# Mutating a minibinder against a spider calponin homology protein

The starting design is a 67-residue minibinder with three helices. Its second helix lies across its target, leucine-rich repeat and calponin homology domain-containing protein 1 from Caerostris darwini, with the other helices at the edges of the interface.

Target sequence, possibly a single domain: MRRELDKAREEQELISQLREILESRLKLKLPTDLESALNDGVFLCHLANNIRANSVTCIHVPSPTVPKLTVAKCRRNADNFLEACRRLGVPNDLLCSPQDILGEQGGLVRIAITVQELTTQCSKT

Starting binder: SALSREEKRRLVERLAERFYRLAEEGPPPDSDEALMVLAIKFFEELSDEEIRRIEEIIERYRRELEQ

This is the structural model for those sequences.
């Protein structure tokens, strides 16, 4: 009983911290639906580049003529973000999966853990 | 102020086109590109103040490329 309440509180705190990290580093306000905001991988790739320049060399971004990325491009962004996290020292057991980024449910806690570790590792090197 | 959803969409399209045309001259700062991506994806929620802020960032980037 107490362990489940503590875990839910910890998970909510992680998601709140994820939003704060993204908004403060990227200097923008993300919409309420954070899963929808992150599911093409674009903001995560920009976050990695903010933490250490040139961590992701190619970010597939929307444009006015192509405002929605294909699933393949979203997956490439997710894979490139995760590879940047590995290079910057995030241990494999703290890396989220590409599906955590691309899926509609359940991935934010694992993304938050990855991002928290990414910011921690960058401060060491 | 009173910009309709469609007017915001068209304005963001013009701002994004200008921004990415400038990006052919050199890579934009990641925070500027992230803000333009936000505008493209979520144009309905942009305030007039946010639109003006985007215009100012695009102009600053243009000036930096000219140096």
């Amino acid at each position: 009983m107490r362990r489940e309440l503590d875990k839910a509180r910890e998970e909510q705190e992680l998601i709140s911290q994820l939003r704060e990290i993204l908004e403060s580093r990227l200097k923008l306000k993300l919409p309420t639906d954070l899963e929808s905001a992150l599911n093409d991988g674009v903001f995560l790739c920009h976050l990695a580049n903010n933490i250490r320049a040139n961590s992701v060399t190619c970010i597939h971004v929307p444009s006015p003529t192509v405002p929605k990325l294909t699933v393949a491009k979203c997956r490439r962004n997710a894979d490139n973000f995760l590879e940047a996290c590995r290079r910057l020292g995030v241990p494999n057991d703290l890396l989220c999966s590409p599906q955590d980024i691309l899926g509609e449910q359940g991935g934010l806690v694992r993304i938050a853990i990855t991002v928290q570790e990414l910011t921690t590792q960058c401060s060491k090197t | 102020s009173a910009l309709s959803r469609e007017e915001k969409r068209r304005l963001v399209e013009r701002l994004a086109e200008r921004f990415y045309r400038l990006a052919e001259e050199g890579p934009p700062p990641d925070s500027d590109e992230a803000l333009m991506v936000l505008a493209i994806k979520f144009f309905e929620e942009l305030s007039d103040e946010e639109i003006r802020r985007i215009e100012e960032i695009i102009e600053r980037y243009r000036r930096e490329l000219e140096q």

All structures and binding effects here are computed predictions, not experimental findings. Each variant is made from, and compared with, the parent: the best design so far. Mutations are always in the binder.

## D30→E/K41→R/R62→K

Binder D30 hydrogen-bonds to target H46. Binder K41 bonds to the backbone of target A37 and forms a salt bridge with target D40, while binder R62 makes no lasting contact. What would you anticipate for binding?

Result: A large predicted decline, with no reliable pose. All three mutations preserve charge, and the contacts offer no explanation.

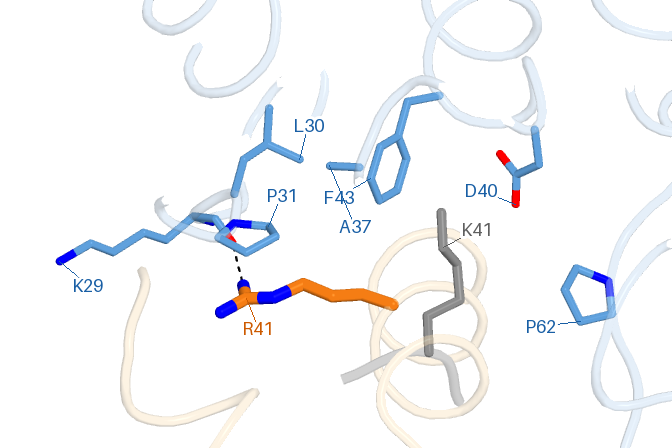
K41→R near target A37, D40 and P62, with the old side chain gray, the new one orange and target residues blue. Each close-up shows one of several predicted models, with close polar atoms joined by dashes; the text counts only contacts that most of the models share.

## A16→Y/D30→Y/E33→F

Binder A16 rests on target P64, D30 contacts target H46 and N49, and E33 lies against target H46. Is this variant a stronger binder than the parent?

Result: No, it is predicted to be much weaker. The new rings all reach the target, but Y30 lacks the hydrogen bond to target H46, and binder A34 leaves target F43. Their bulk may unseat the helix.

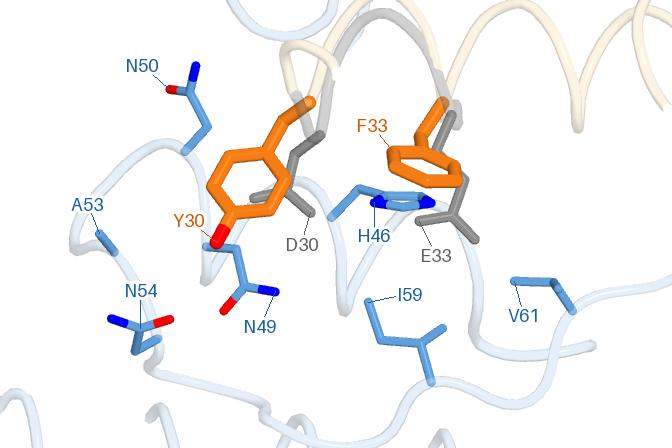
D30→Y/E33→F near target H46 and N49.

## A34→H/I40→E/K41→V

In the second helix, A34 nestles against target L26, F43 and H46, I40 meets target P62, S63 and P67, and K41 pairs with target D40. What should these mutations do to binding strength?

Result: Probably weaken it greatly, as no dependable pose emerges. Crowding at 34, a charge beside prolines and removal of the salt bridge could each contribute.

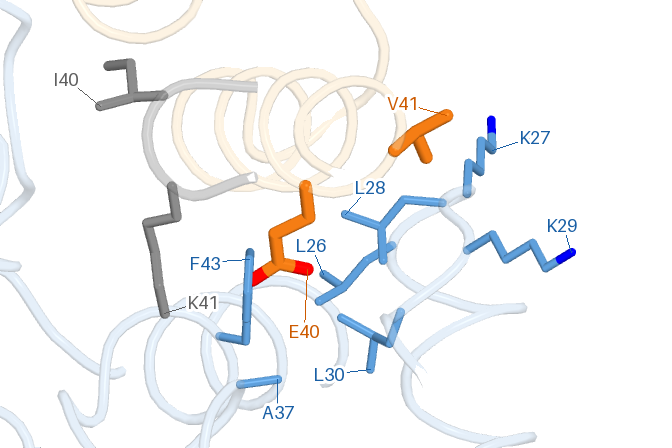
I40→E/K41→V overlaid on the parent's pose, with target L28, A37 and F43.

## Y20→D/E45→L/R53→A

Binder Y20 grazes target V61 and P62, E45 brushes target P31, and R53 hydrogen-bonds to the backbone of target K27. Where does this variant land relative to the parent?

Result: Far below it in the predictions, without a settled pose. Alanine cannot make the arginine's bond, and losing the tyrosine might disturb the binder's own packing.

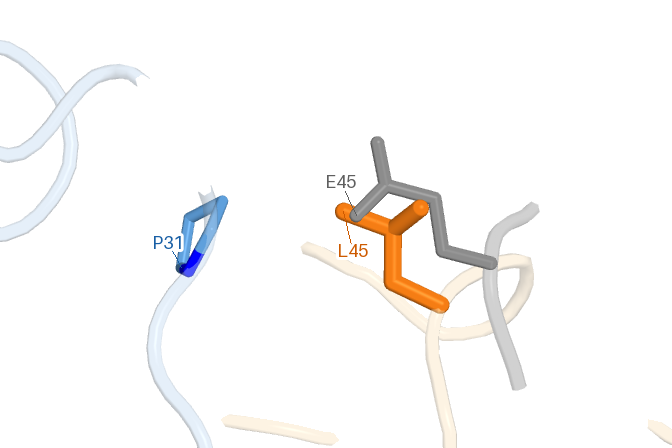
E45→L beside target P31.

## D30→E/E33→Y/K41→R

Binder D30 and E33 both contact target H46, while K41 engages target A37, D40 and P62. Does this variant outperform the parent?

Result: Yes, it is predicted to, and it becomes the parent. E30 hydrogen-bonds to target H46 and N49 and reaches N50. Y33 lies against target H46. R41 keeps the salt bridge and adds a bond to the backbone of target S36.

Longer polar side chains plausibly reach more partners. However, the first variant also has E30 and R41, so having Y33 or keeping binder R62 apparently matters too.

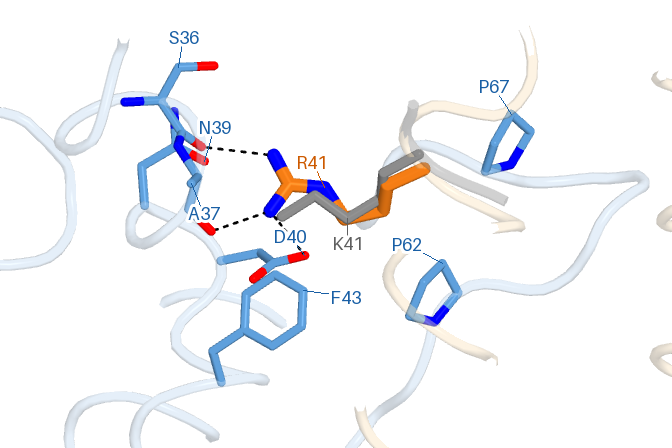
K41→R near target S36, A37 and D40.

## E30→R/L35→R/L38→A

Binder E30 bonds to target H46 and N49, L35 skims target L28, and L38 sits against target L28 and F43. Does binding survive these mutations intact?

Result: No, it is predicted to weaken sharply, and the pose is uncertain. Arginine cannot accept hydrogen bonds as glutamate does, and alanine probably leaves a hydrophobic patch uncovered.

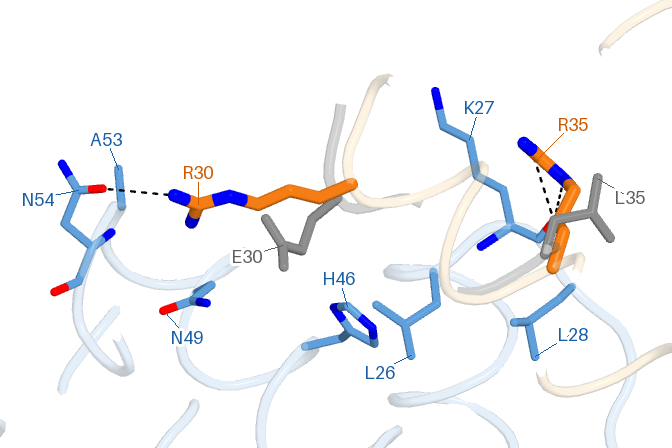
E30→R/L35→R near target L28, H46 and N49.

## E30→D/Y33→M/R41→K

Binder E30 and Y33 meet target H46, and R41 bonds to the backbone of target S36 and A37. What outcome would you expect?

Result: A steep decline in predicted binding. M33 still touches target H46 and K41 keeps the salt bridge, but the hydrogen bonds to target N49, S36 and A37 disappear. Shorter reach is a likely factor.

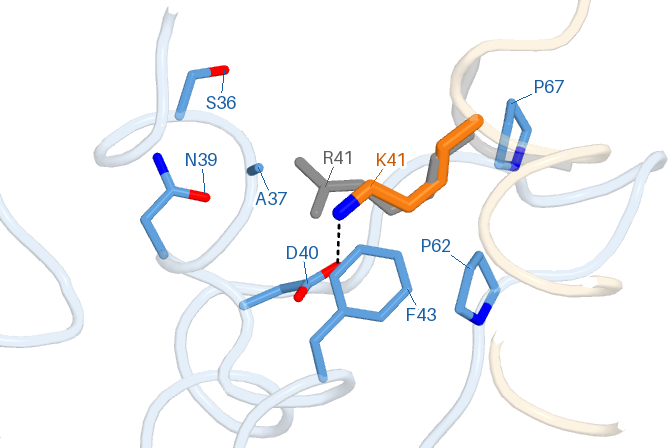
R41→K near target S36, A37 and D40.

## A16→V/E30→Q/F42→D

Binder A16 touches target P64, E30 bonds to target H46 and N49, and F42, in a loop, covers target P31 and A37. Is this a stronger binder?

Result: No, it is modelled as weaker. V16 keeps its contact, Q30 hydrogen-bonds only to target H46, and D42 hardly reaches target P31. Binder R41 also loses its bond to target S36. Aspartate is probably a poor cover for this nonpolar spot.

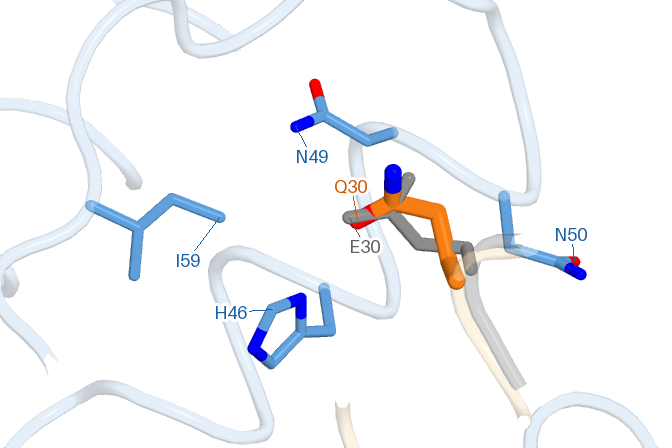
E30→Q near target H46, N49 and N50.

## E30→I/A34→S/I40→A

Binder E30 bonds to target H46 and N49, A34 tucks against target L26 and F43, and I40 spans the target loop from P62 to P67. How might binding strength change?

Result: It probably falls a long way, with no trustworthy pose. Isoleucine's side chain cannot hydrogen-bond, serine adds polarity to a greasy site, and alanine offers the prolines less surface. Any could be responsible.

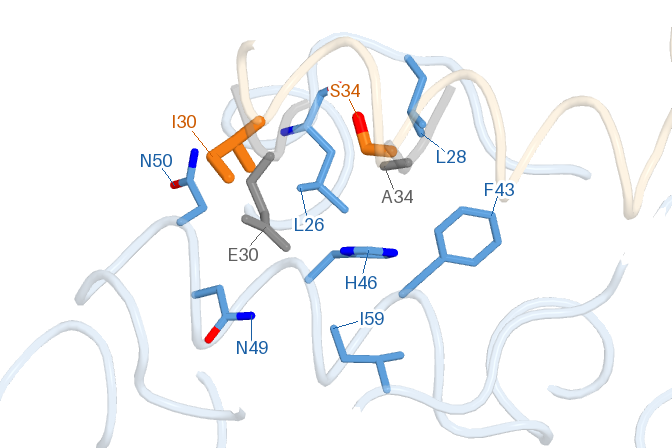
E30→I/A34→S overlaid on the parent's pose, with target L26, F43 and H46.

## E30→Y/V37→I/R41→Q

Binder V37 fits against target V42, F43 and P62, between the polar contacts of E30 with target H46 and R41 with target D40. Where does this variant land?

Result: Far below the parent in predicted binding, with its placement unresolved. Removing the charges at both ends of the helix may outweigh any extra packing.

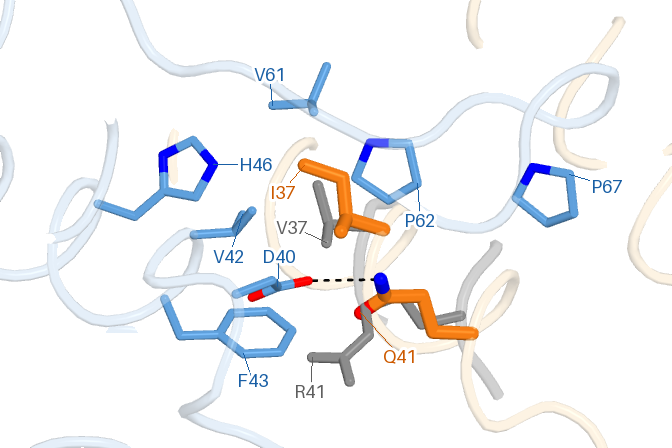
V37→I/R41→Q near target D40, V42 and F43.

## E30→D/V37→I/R53→H

Binder E30 bonds to target H46 and N49, V37 contacts target V42, F43 and P62, and R53 bonds to target K27's backbone. Does this variant outperform the parent?

Result: No, it is predicted to underperform. I37 adds contact with target V61, but D30 loses the bond to target N49 and H53 makes no stable contact. Both replacements seem too short for those bonds.

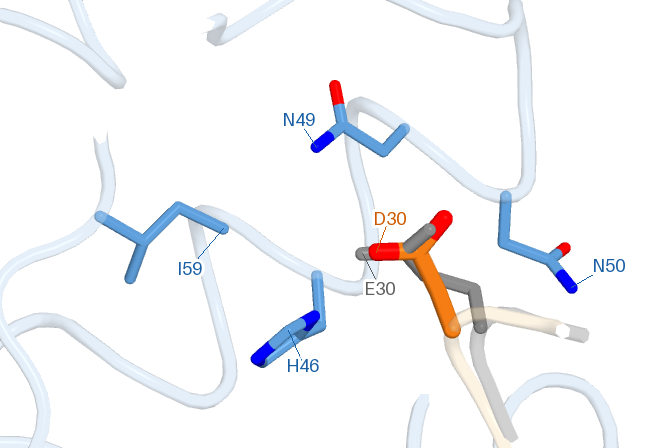
E30→D near target H46, N49 and N50.

## A16→G/I40→Y/F42→L

Binder A16 and I40 lean on the target loop around P64, and F42 covers target P31 and A37. Does binding come through intact?

Result: No, it weakens greatly in the prediction, and no clear pose forms. Tyrosine may crowd the loop, and leucine offers less surface than phenylalanine.

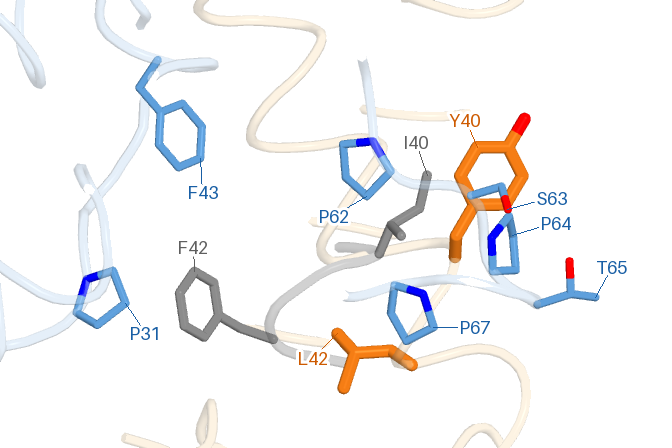
I40→Y/F42→L overlaid on the parent's pose, with target P31, P62 and P67.

## Y20→W/E30→R/A34→I

Binder Y20 just reaches target V61, E30 bonds to target H46 and N49, and A34 sits against target L26, F43 and H46. What would you anticipate?

Result: A large predicted decline, with no convincing placement. Isoleucine may overfill the space at 34, though the charge reversal at 30 is also suspect.

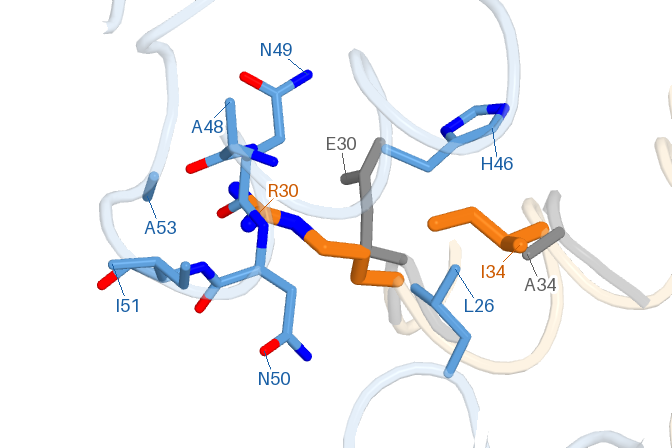
E30→R/A34→I overlaid on the parent's pose, with target L26, H46 and N49.

## A16→R/S31→V/I40→A

Binder A16 touches target P64, S31 meets target L26 and K27, and I40 lines the proline-rich target loop. Does this variant bind more strongly?

Result: No, it is computed to be much weaker. R16 bonds to target P62's backbone and V31 keeps its neighbours, but A40 loses target P62 and P67. Binder A34 slips from target F43 and H46, and binder R53 loses its hydrogen bond, suggesting that the helices shift.

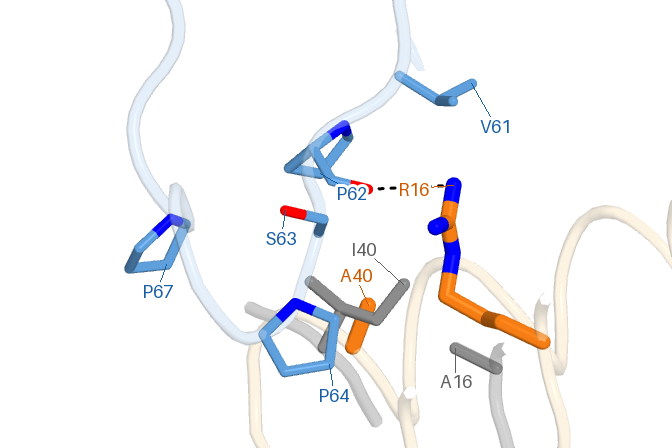
A16→R/I40→A near target P62, S63 and P64.

## A34→R/L38→A/F42→Y

Binder A34 and L38 flank target F43, while F42 lies over target P31 and A37. What should these mutations do to binding?

Result: Probably weaken it severely, as the pose is left undetermined. A long, charged side chain at 34 and a truncated one at 38 likely spoil the hydrophobic fit.

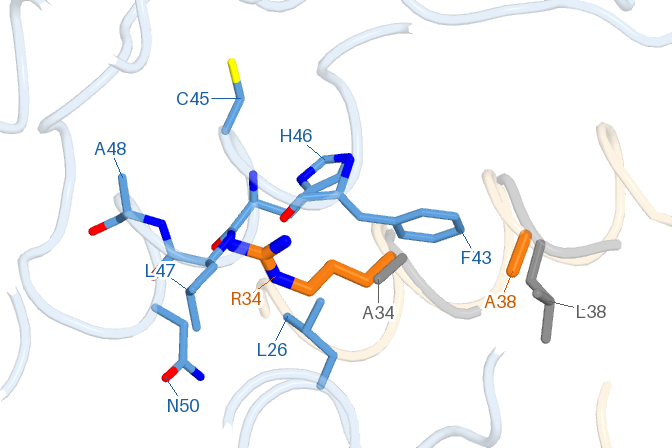
A34→R/L38→A overlaid on the parent's pose, with target L26, F43 and H46.

## A16→G/E17→R/R18→E

In the first helix, A16 touches target P64, while E17 and R18 have no regular target partner. Where does this variant land?

Result: Above the parent in predicted binding, so it takes over. G16 only brushes target P64, R17 now lies against it, and E18 stays out of contact. Binder E13 reaches target T65, while Y20 settles against target V61 and bonds to P62's backbone. Binder E30 loses its bond to target N49.

The first helix may fit the loop more closely, but no single mutation can be credited.

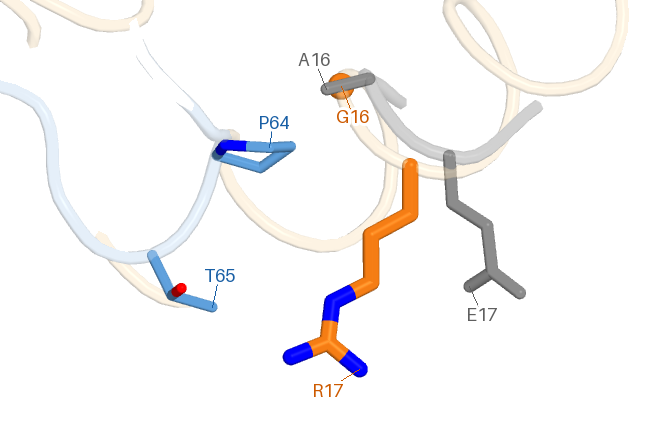
A16→G/E17→R near target P64 and T65.

## E13→G/L35→P/L38→I

Binder E13 contacts target T65, L35 grazes target L28, and L38 rests on target L28 and F43. Does this variant outperform the parent?

Result: No, it is predicted to do far worse and lacks a reliable pose. Proline probably disrupts the central helix, and glycine may loosen the first.

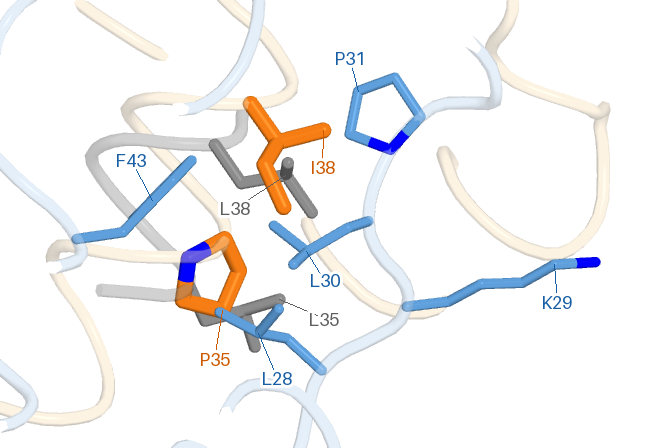
L35→P/L38→I near target L28 and F43.

## E30→Q/R41→M/F42→L

Binder E30 bonds to target H46, R41 to target S36, A37 and D40, and F42 covers target P31 and A37. Does binding survive intact?

Result: No, predicted binding drops sharply. Q30 keeps its contacts, but M41 trades the salt bridge and backbone bonds for contact with target F43, and L42 loses target A37. The first helix also loosens from the target loop. The missing polar anchor is a likely cause.

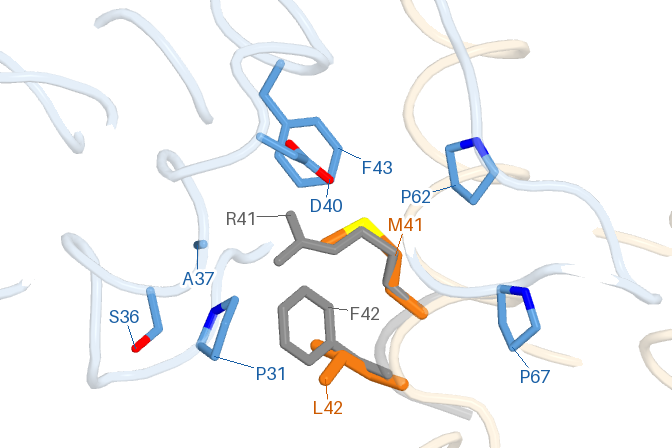
R41→M/F42→L near target P31, D40 and F43.

## What this target wants from a binder

The best design carries D30→E/E33→Y/K41→R and A16→G/E17→R/R18→E. It is predicted to bind far better than the start, with a confidently modelled interface.

Final binder: SALSREEKRRLVERLGREFYRLAEEGPPPESDYALMVLAIRFFEELSDEEIRRIEEIIERYRRELEQ

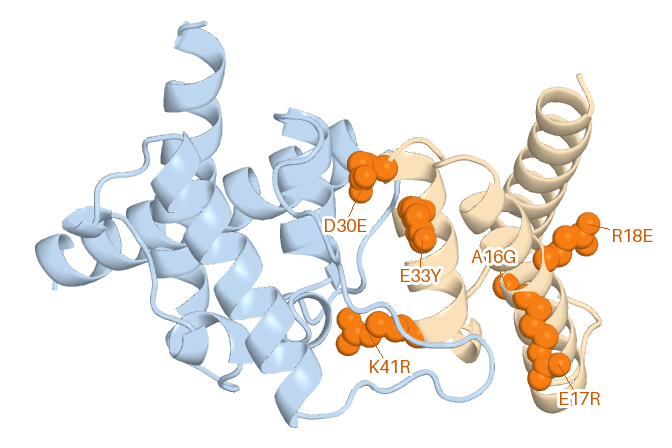
The final complex, with the target pale blue, the binder pale orange and mutated side chains as orange spheres.

Because mutations come in groups, individual preferences are inferences. The predictions favor a hydrophobic second helix around target F43, with small A34 between target L26 and H46, and V37 and L38 alongside. Binder I40 suits the target's proline-rich loop, and aromatic F42 covers target P31.

Polar anchors flank this patch. The predictions favor glutamate at binder position 30 for target H46, with tyrosine at 33 beside it, and arginine at 41 for target D40 and the nearby backbone. At the edges, binder R53 holds target K27's backbone, while G16, R17 and Y20 accommodate the loop around target P64.

The predictions argue against enlarging position 34, shrinking 38 or 40, removing the charges at 30 and 41, or placing proline in the central helix.